The target, a DUF1893 domain-containing protein from unclassified Candidatus Bathyarchaeota: MIWRHAQVIFSSPSKGIRPHIEAIETLGKEKLRDTVMADKIVGRAAALLMLYSVPMEIHAGVITTKARELLEAGGVLVCPNAEVSAIKEKDGRIYCPFEAMVQGISDPEKAYHALISKIKSMR

The starting design, a 69-residue minibinder: SEELSEEEREEAAREVLREPFGGDDEAAAAFFRVLRGEEVTLDELRHIRSKVKQPGTVAIVDEALREAQ

Computed backbone of the complex, before any changes:
Amino acid sequence: MIWRHAQVIFSSPSKGIRPHIEAIETLGKEKLRDTVMADKIVGRAAALLMLYSVPMEIHAGVITTKARELLEAGGVLVCPNAEVSAIKEKDGRIYCPFEAMVQGISDPEKAYHALISKIKSMR
Amino acid sequence: SEELSEEEREEAAREVLREPFGGDDEAAAAFFRVLRGEEVTLDELRHIRSKVKQPGTVAIVDEALREAQ
């Protein structure tokens, strides 16, 4: 959920990183600058998408240490309720396909293009 | 991934905002009424303002206070 000037400007029924991609595609990254974002789970993939749009502040239910460090280095204020070293799957493995795809990618634009390509192939 | 209803999305966002409002569920719920453009009393806005600390959220509440006066 994303808001600006006491108004919600974007919300999506999708889970995970999809709402961030949908927001960029619908509004354009320029309209997302200096917004406030809320998300239940913020991993490194979500953080790279956020850095592509450069919000002012994000609120996370759970954030990974690497995601927080990445966002803070990019000048984004981070308000996490909890911080963990990694986001685990149901079987206890440290795994998410989108996290794996951005492993080794630090450039938000490159991450955005890699993630959007993957999501479009799943449609 | 399953789709979330509008109510489920709001509840998830309220849970994320619980700690920034000092665990005050009433303040968090009133903040969402501000974001939806629903009526919020001046006393409710002052209550929200007393709880919030984060700069972006403070700016949103301060704008709503300015408009209500």
């Amino acid at each position: 959920m994303i808001w600006r000037h006491a108004q919600v400007i974007f919300s999506s029924p999708s889970k995970g990183i999809r709402p961030h991609i949908e927001a960029i595609e619908t509004l354009g990254k320029e309209k997302l600058r200096d917004t406030v974002m809320a998300d239940k789970i913020v991993g490194r993939a979500a953080a790279l998408l956020m850095l592509y749009s450069v919000p002012m502040e994000i609120h996370a239910g759970v954030i990974t240490t690497k995601a927080r460090e990445l966002l803070e280095a990019g000048g984004v204020l981070v308000c996490p309720n909890a911080e963990v070293s990694a986001i685990k799957e149901k079987d206890g493995r440290i795994y998410c396909p989108f996290e794996a795809m951005v492993q080794g990618i630090s450039d938000p634009e490159k991450a955005y293009h890699a993630l959007i390509s993957k999501i479009k192939s799943m449609r | 991934s399953e789709e979330l209803s509008e109510e489920e999305r709001e509840e998830a966002a309220r849970e994320v905002l619980r700690e920034p409002f000092g665990g005050d569920d009433e303040a968090a719920a009133a903040f969402f009424r501000v974001l939806r453009g629903e009526e919020v009393t001046l006393d409710e806005l002052r209550h929200i303002r007393s709880k919030v600390k984060q700069p972006g959220t403070v700016a949103i509440v301060d704008e709503a206070l300015r408009e209500a006066q």

The site combined hydrophobic strand residues of the target (M1, W3, V8, V36, L77, C79) with polar E57 and H59, bordered by loops carrying H5, A6, S11 to K15, K40 and N81. The binder met it with its N-terminal loop, helices 1, 2 and 4, and nearby loop residues. All structures and binding outcomes here were computed, with no affinity measurements behind them. Each mutant was made from the running best, initially the starting design.

## Mutant 1

Introducing P20V+F31H+G56I was predicted to weaken binding greatly. Binder P20 had rested on target H59, binder F31 on target W3, and the binder's G56 backbone had hydrogen-bonded to target E57. The mutant could not be placed reliably, so its contacts and each substitution's share of the loss were unknown.

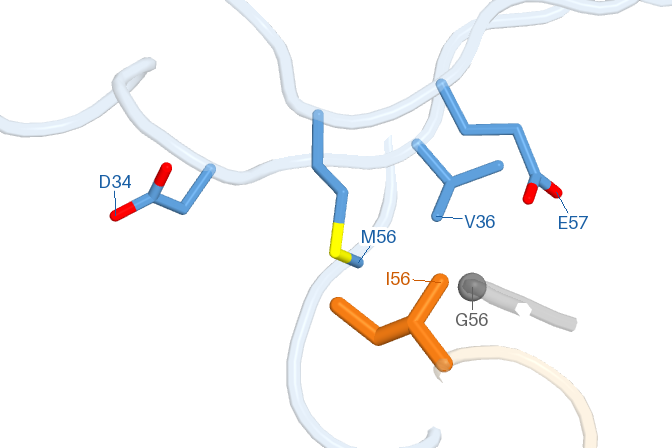
G56I laid onto the earlier pose, with the old side chain gray, the new one orange and target D34, V36, M56 and E57 blue. Throughout, dashed lines are the polar contacts of just the one model drawn; the text follows the consensus of the predictions, so the two can differ.

## Mutant 2

Due to L4V+G56R+E63K, the modelled interaction was severely undermined. Binder L4 had lain against target P13 and K15, and binder E63 against target H5. No dependable pose emerged. Arginine might seem a good partner for target E57, but there may have been little room where the glycine sat.

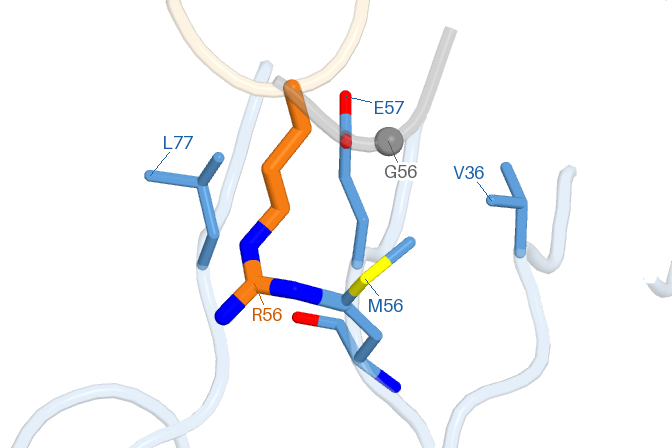
G56R beside target V36, M56, E57 and L77.

## Mutant 3

For this binder, Q54N+P55M+I60W strongly hindered predicted binding. In and just before helix 4, binder Q54 had touched target H59 and C79, binder P55 target L77, and binder I60 target W3, A6 and V36. With the new arrangement uncertain, the cause could not be narrowed down.

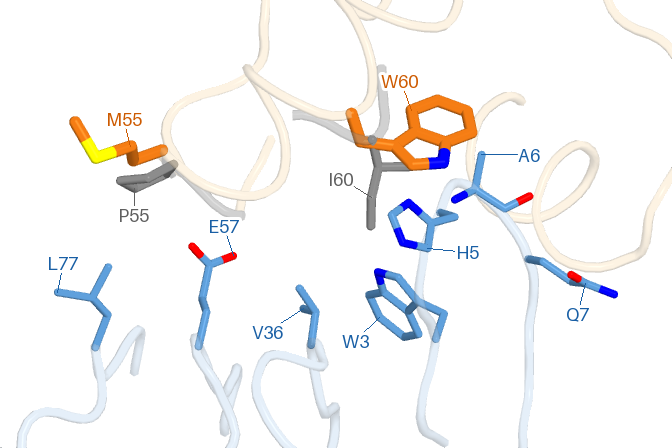
I60W and P55M laid onto the earlier pose, near target W3, A6, V36, E57 and L77.

## Mutant 4

The prediction for P55I+I60W was binding much weaker than the running best's. Again there was no trustworthy pose. Tryptophan may have been too large for the patch at target W3, A6 and V36, although both mutants carrying it also removed the binder's proline beside target L77.

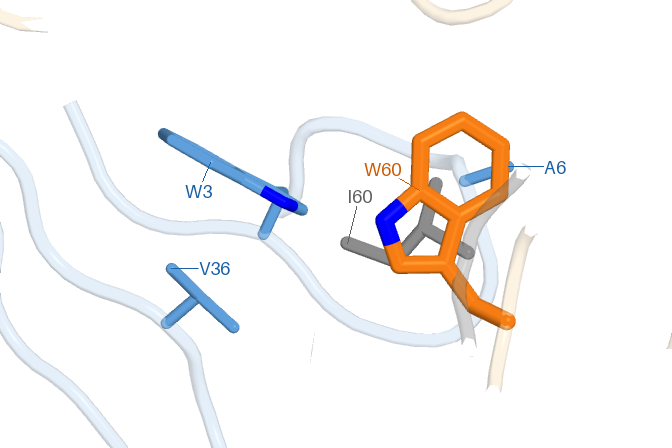
I60W beside target W3, A6 and V36.

## Mutant 5

The L17S+Q54V mutant was predicted to associate far less readily than the running best. Binder L17, in helix 1, had spanned target W3 and H59, which small, polar serine would struggle to do. Valine shortened the side chain facing target H59 and C79. Either could have mattered, but the complex was too uncertain to tell.

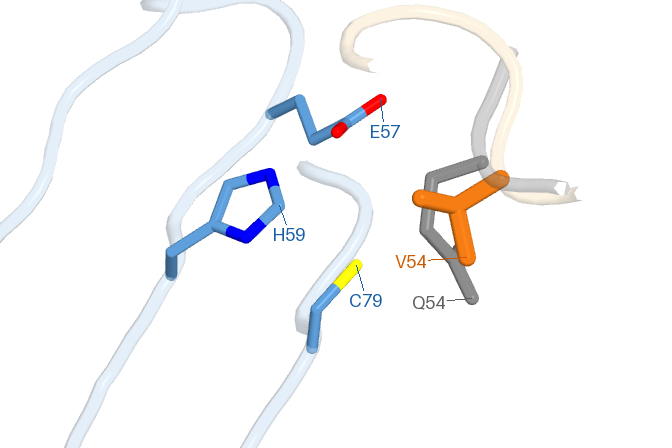
Q54V beside target E57, H59 and C79.

## Mutant 6

With L4I+A12R introduced, binding was expected to weaken. Binder A12, in helix 1, had touched target K40, so arginine may have brought like charges together. Isoleucine added branching beside the binder backbone that had hydrogen-bonded to target P13. No reliable pose was available to check either idea.

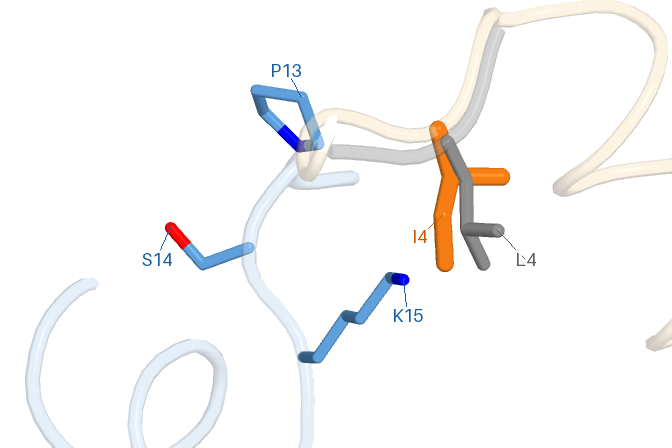
L4I beside target P13, S14 and K15.

## Mutant 7

A12L+G56K greatly undermined the predicted interaction. Two tiny binder residues, next to target K40 and E57 respectively, became bulky, and the binder's placement was left unresolved. Crowding was plausible, as enlarging either position had accompanied earlier losses.

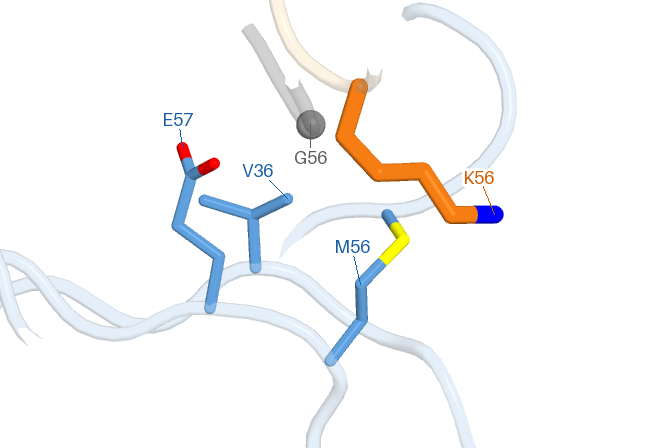
G56K laid onto the earlier pose, near target V36, M56 and E57.

## Mutant 8

For this binder, E15F+Q54M+E67Q helped predicted binding, and all three substitutions entered the running best. In helix 1, binder E15 had only grazed target K40 and N81, whereas phenylalanine lay against target G61, V62 and N81, with a backbone hydrogen bond to N81. Binder M54 kept the contact with target C79 and exchanged H59 for E57 and L77. Binder position 67 made no lasting contact either way.

Elsewhere, binder E2 gained a backbone hydrogen bond with target K15, while binder V16 lost one to target N81. Better hydrophobic packing probably contributed, though no substitution was tested alone.

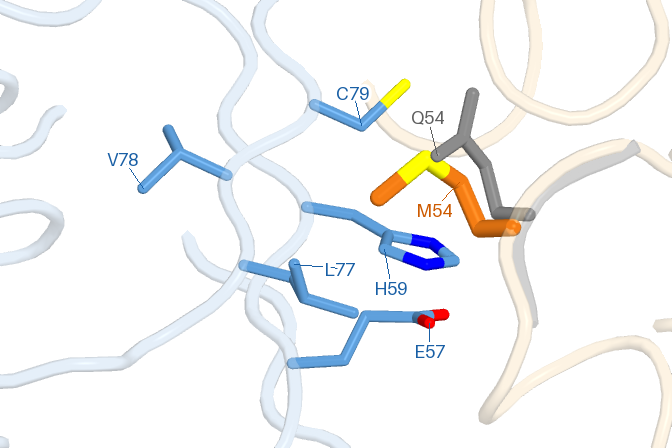
Q54M beside target E57, H59, L77 and C79.

## Mutant 9

For R9H+V34S+L35W, the computed call was weaker binding than the running best. Binder R9 had leaned on target P13, while histidine only skimmed target M1, S11 and S12. In helix 2, binder S34 lost a marginal contact with target A6, and binder W35 reached target V8 as well as W3. Binder M54 also left target L77, so the tryptophan's extra reach apparently did not offset the losses.

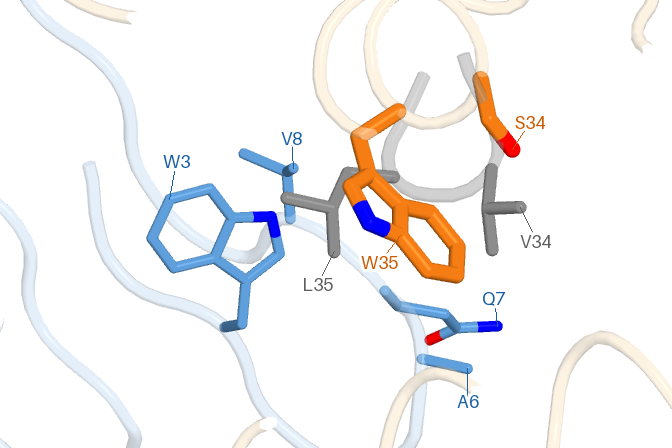
L35W and V34S beside target W3, A6, Q7 and V8.

## Mutant 10

The L4A+E19Y+E63D mutant was expected to associate much less readily than the running best. Binder E19, in helix 1, had lain along target C79, P80 and N81, and binder L4 against target K15. Binder E63 had no persistent partner. Bulk at position 19 or lost packing at position 4 might have been responsible, but no credible pose showed which.

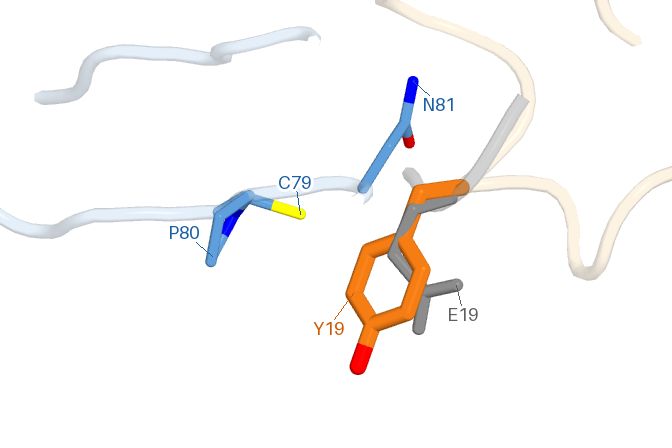
E19Y beside target C79, P80 and N81.

## Mutant 11

Introducing A13I+I60T was predicted to improve binding, and both were carried forward. Binder I13 reached from helix 1 to target M1, which alanine had not steadily touched in the running best. Binder T60 gave up target V36 but kept W3 and A6, added H5, and hydrogen-bonded to target W3 and the H5 backbone. Binder E63 also settled against target H5 and A6.

Threonine offers both a methyl group and a hydroxyl, which may have suited a nonpolar patch edged with polar atoms. This mutant could not separate the two contributions.

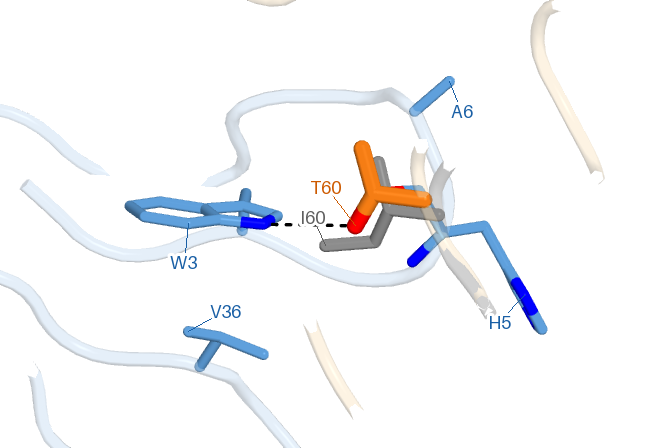
I60T beside target W3, H5, A6 and V36.

## Mutant 12

Due to L4V+E19L+G56I, the computed interaction was heavily undermined. The binder shifted on the target. Its V4 lacked the backbone hydrogen bond to target P13, and its L19 left target C79, P80 and N81 for H59, A60 and G61. Binder I56 kept the backbone bond to target E57 and touched target V36 and M56. The new hydrophobic contacts seemed a poor trade for the lost anchors.

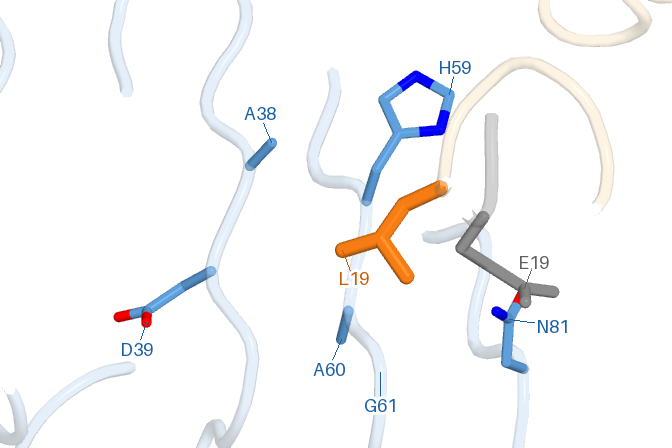
E19L, with the old binder laid onto the new pose, near target H59, A60, G61 and N81.

## Mutant 13

For this binder, E2D+M54N hindered predicted binding severely. Binder D2 preserved the backbone hydrogen bond with target K15, but binder N54 retained only target E57 and C79, losing H59 and L77. Helix 1 also shed contacts with target K40, C79 and N81. A short, polar amide probably covered this surface less well than methionine, although E2D could not be excluded.

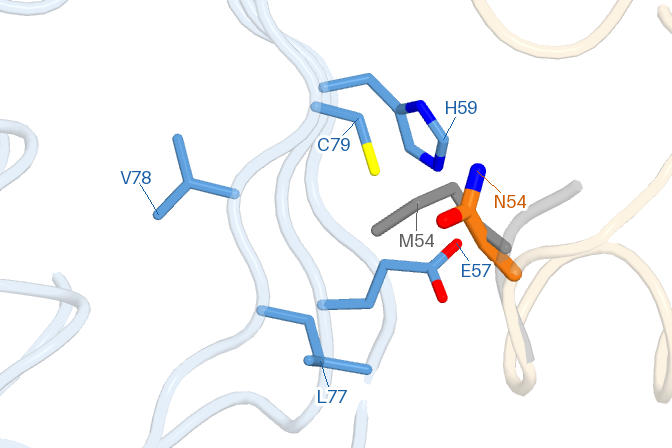
M54N beside target E57, H59, L77 and C79.

## Mutant 14

The prediction for E19S+E63D was improved binding, and this mutant became the running best. Binder S19 packed less widely than glutamate, but kept the backbone bond to target N81 and added a hydrogen bond to the target's P80 backbone. Binder D63 stayed against target H5 and A6 and bonded to the A6 backbone. Binder R9 also regained its hydrogen bond to target S11.

Both shorter side chains apparently placed their polar groups at a good distance from the target's main chain, though either might have supplied most of the gain.

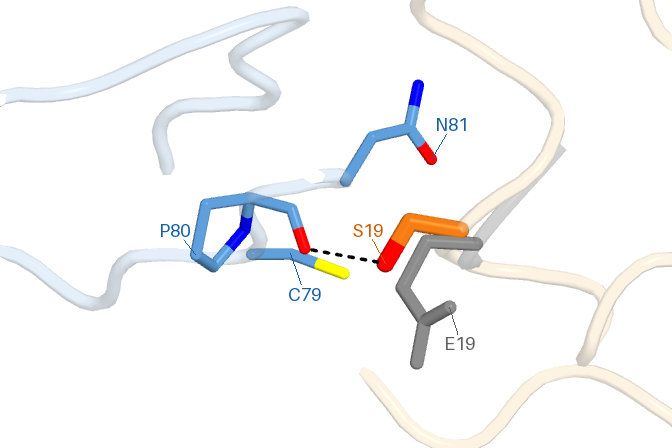
E19S beside target C79, P80 and N81.

## Mutant 15

The S19Y+T60I mutant was modelled as associating far less readily than the running best. Binder Y19 touched target C79 and N81 but lost the hydrogen bond to P80. Binder I60 recovered target V36 at the cost of the bonds to W3 and H5. Added packing seemingly could not replace two well-placed hydroxyls.

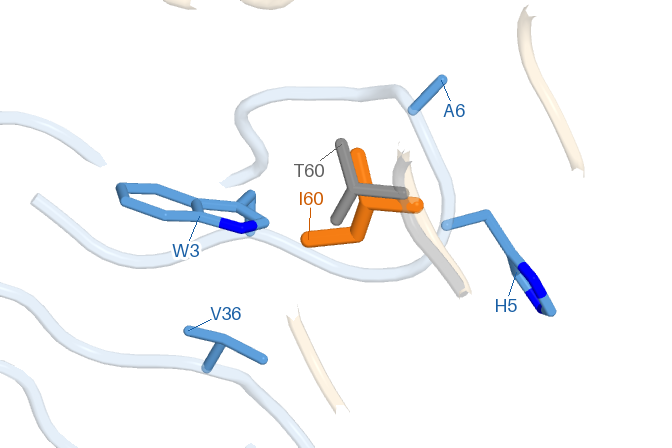
T60I beside target W3, H5, A6 and V36.

## Mutant 16

With E3D+P55A introduced, binding was predicted to weaken sharply. Binder D3 still touched target P13. Binder A55 lost proline's contact with target L77 and made a backbone bond to target E57. Hydrogen bonds from binder E2, R9 and S19 to target K15, S11 and P80, respectively, disappeared while others formed. Proline may have braced the start of helix 4, but the contacts did not clearly explain so large a loss.

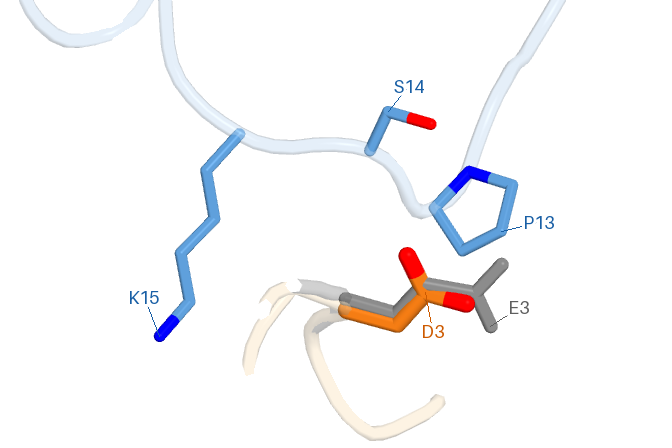
E3D beside target P13, S14 and K15.

## Mutant 17

Due to A59R+T60I, the predicted interaction was greatly undermined. In helix 4, binder A59 had just brushed target H5, whereas arginine reached target M56. Binder I60 again traded the hydrogen bonds to target W3 and H5 for hydrophobic packing, and binder D63 lost touch with target H5. This repeat supported threonine at position 60 without isolating it.

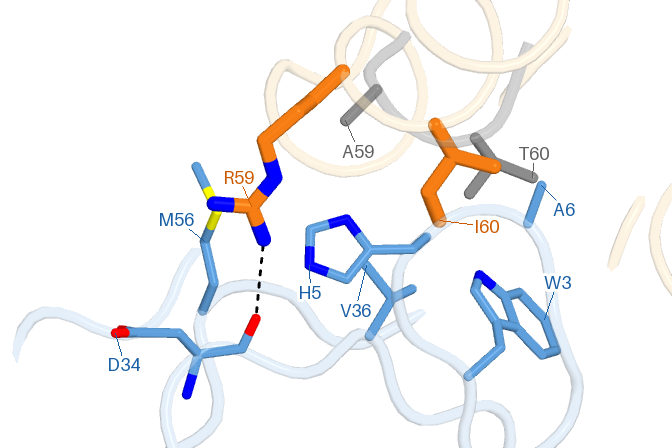
T60I and A59R beside target W3, H5, A6, V36 and M56.

## The overall best

Mutant 14 was the overall best, carrying A13I+E15F+E19S+Q54M+I60T+E63D+E67Q. It was predicted to bind far better than the starting design, with a confidently modelled interface.

Its sequence: SEELSEEEREEAIRFVLRSPFGGDDEAAAAFFRVLRGEEVTLDELRHIRSKVKMPGTVATVDDALRQAQ

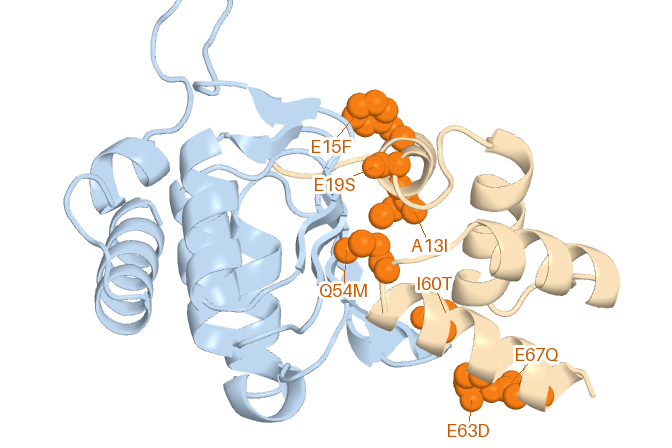
The final complex, with the target pale blue, the binder pale orange and side chains differing from the start as orange spheres.

## What the predictions favored

Substitutions always came in groups, so preferences at single positions were inferences. The predictions favored hydrophobic side chains at binder I13 against target M1, binder F15 against target G61 and N81, and binder M54 against target L77 and C79. They favored short hydrogen-bonding side chains where target backbone was within reach: binder S19 at target P80, binder T60 at target H5 and neighboring W3, and binder D63 at target A6.

Retained residues carried the rest. Binder L4 and R9 held the target's S11 to K15 loop, binder V16 and P20 covered target H59, and binder F31 and L35 met target W3. The binder's P55, G56 and T57 seated helix 4 at target L77, E57 and H59.

The changes to avoid were those that repeatedly accompanied predicted losses: replacing binder L4 or P55, enlarging A12 or G56, shortening position 54, putting tyrosine or leucine at 19, and choosing isoleucine or tryptophan over threonine at 60.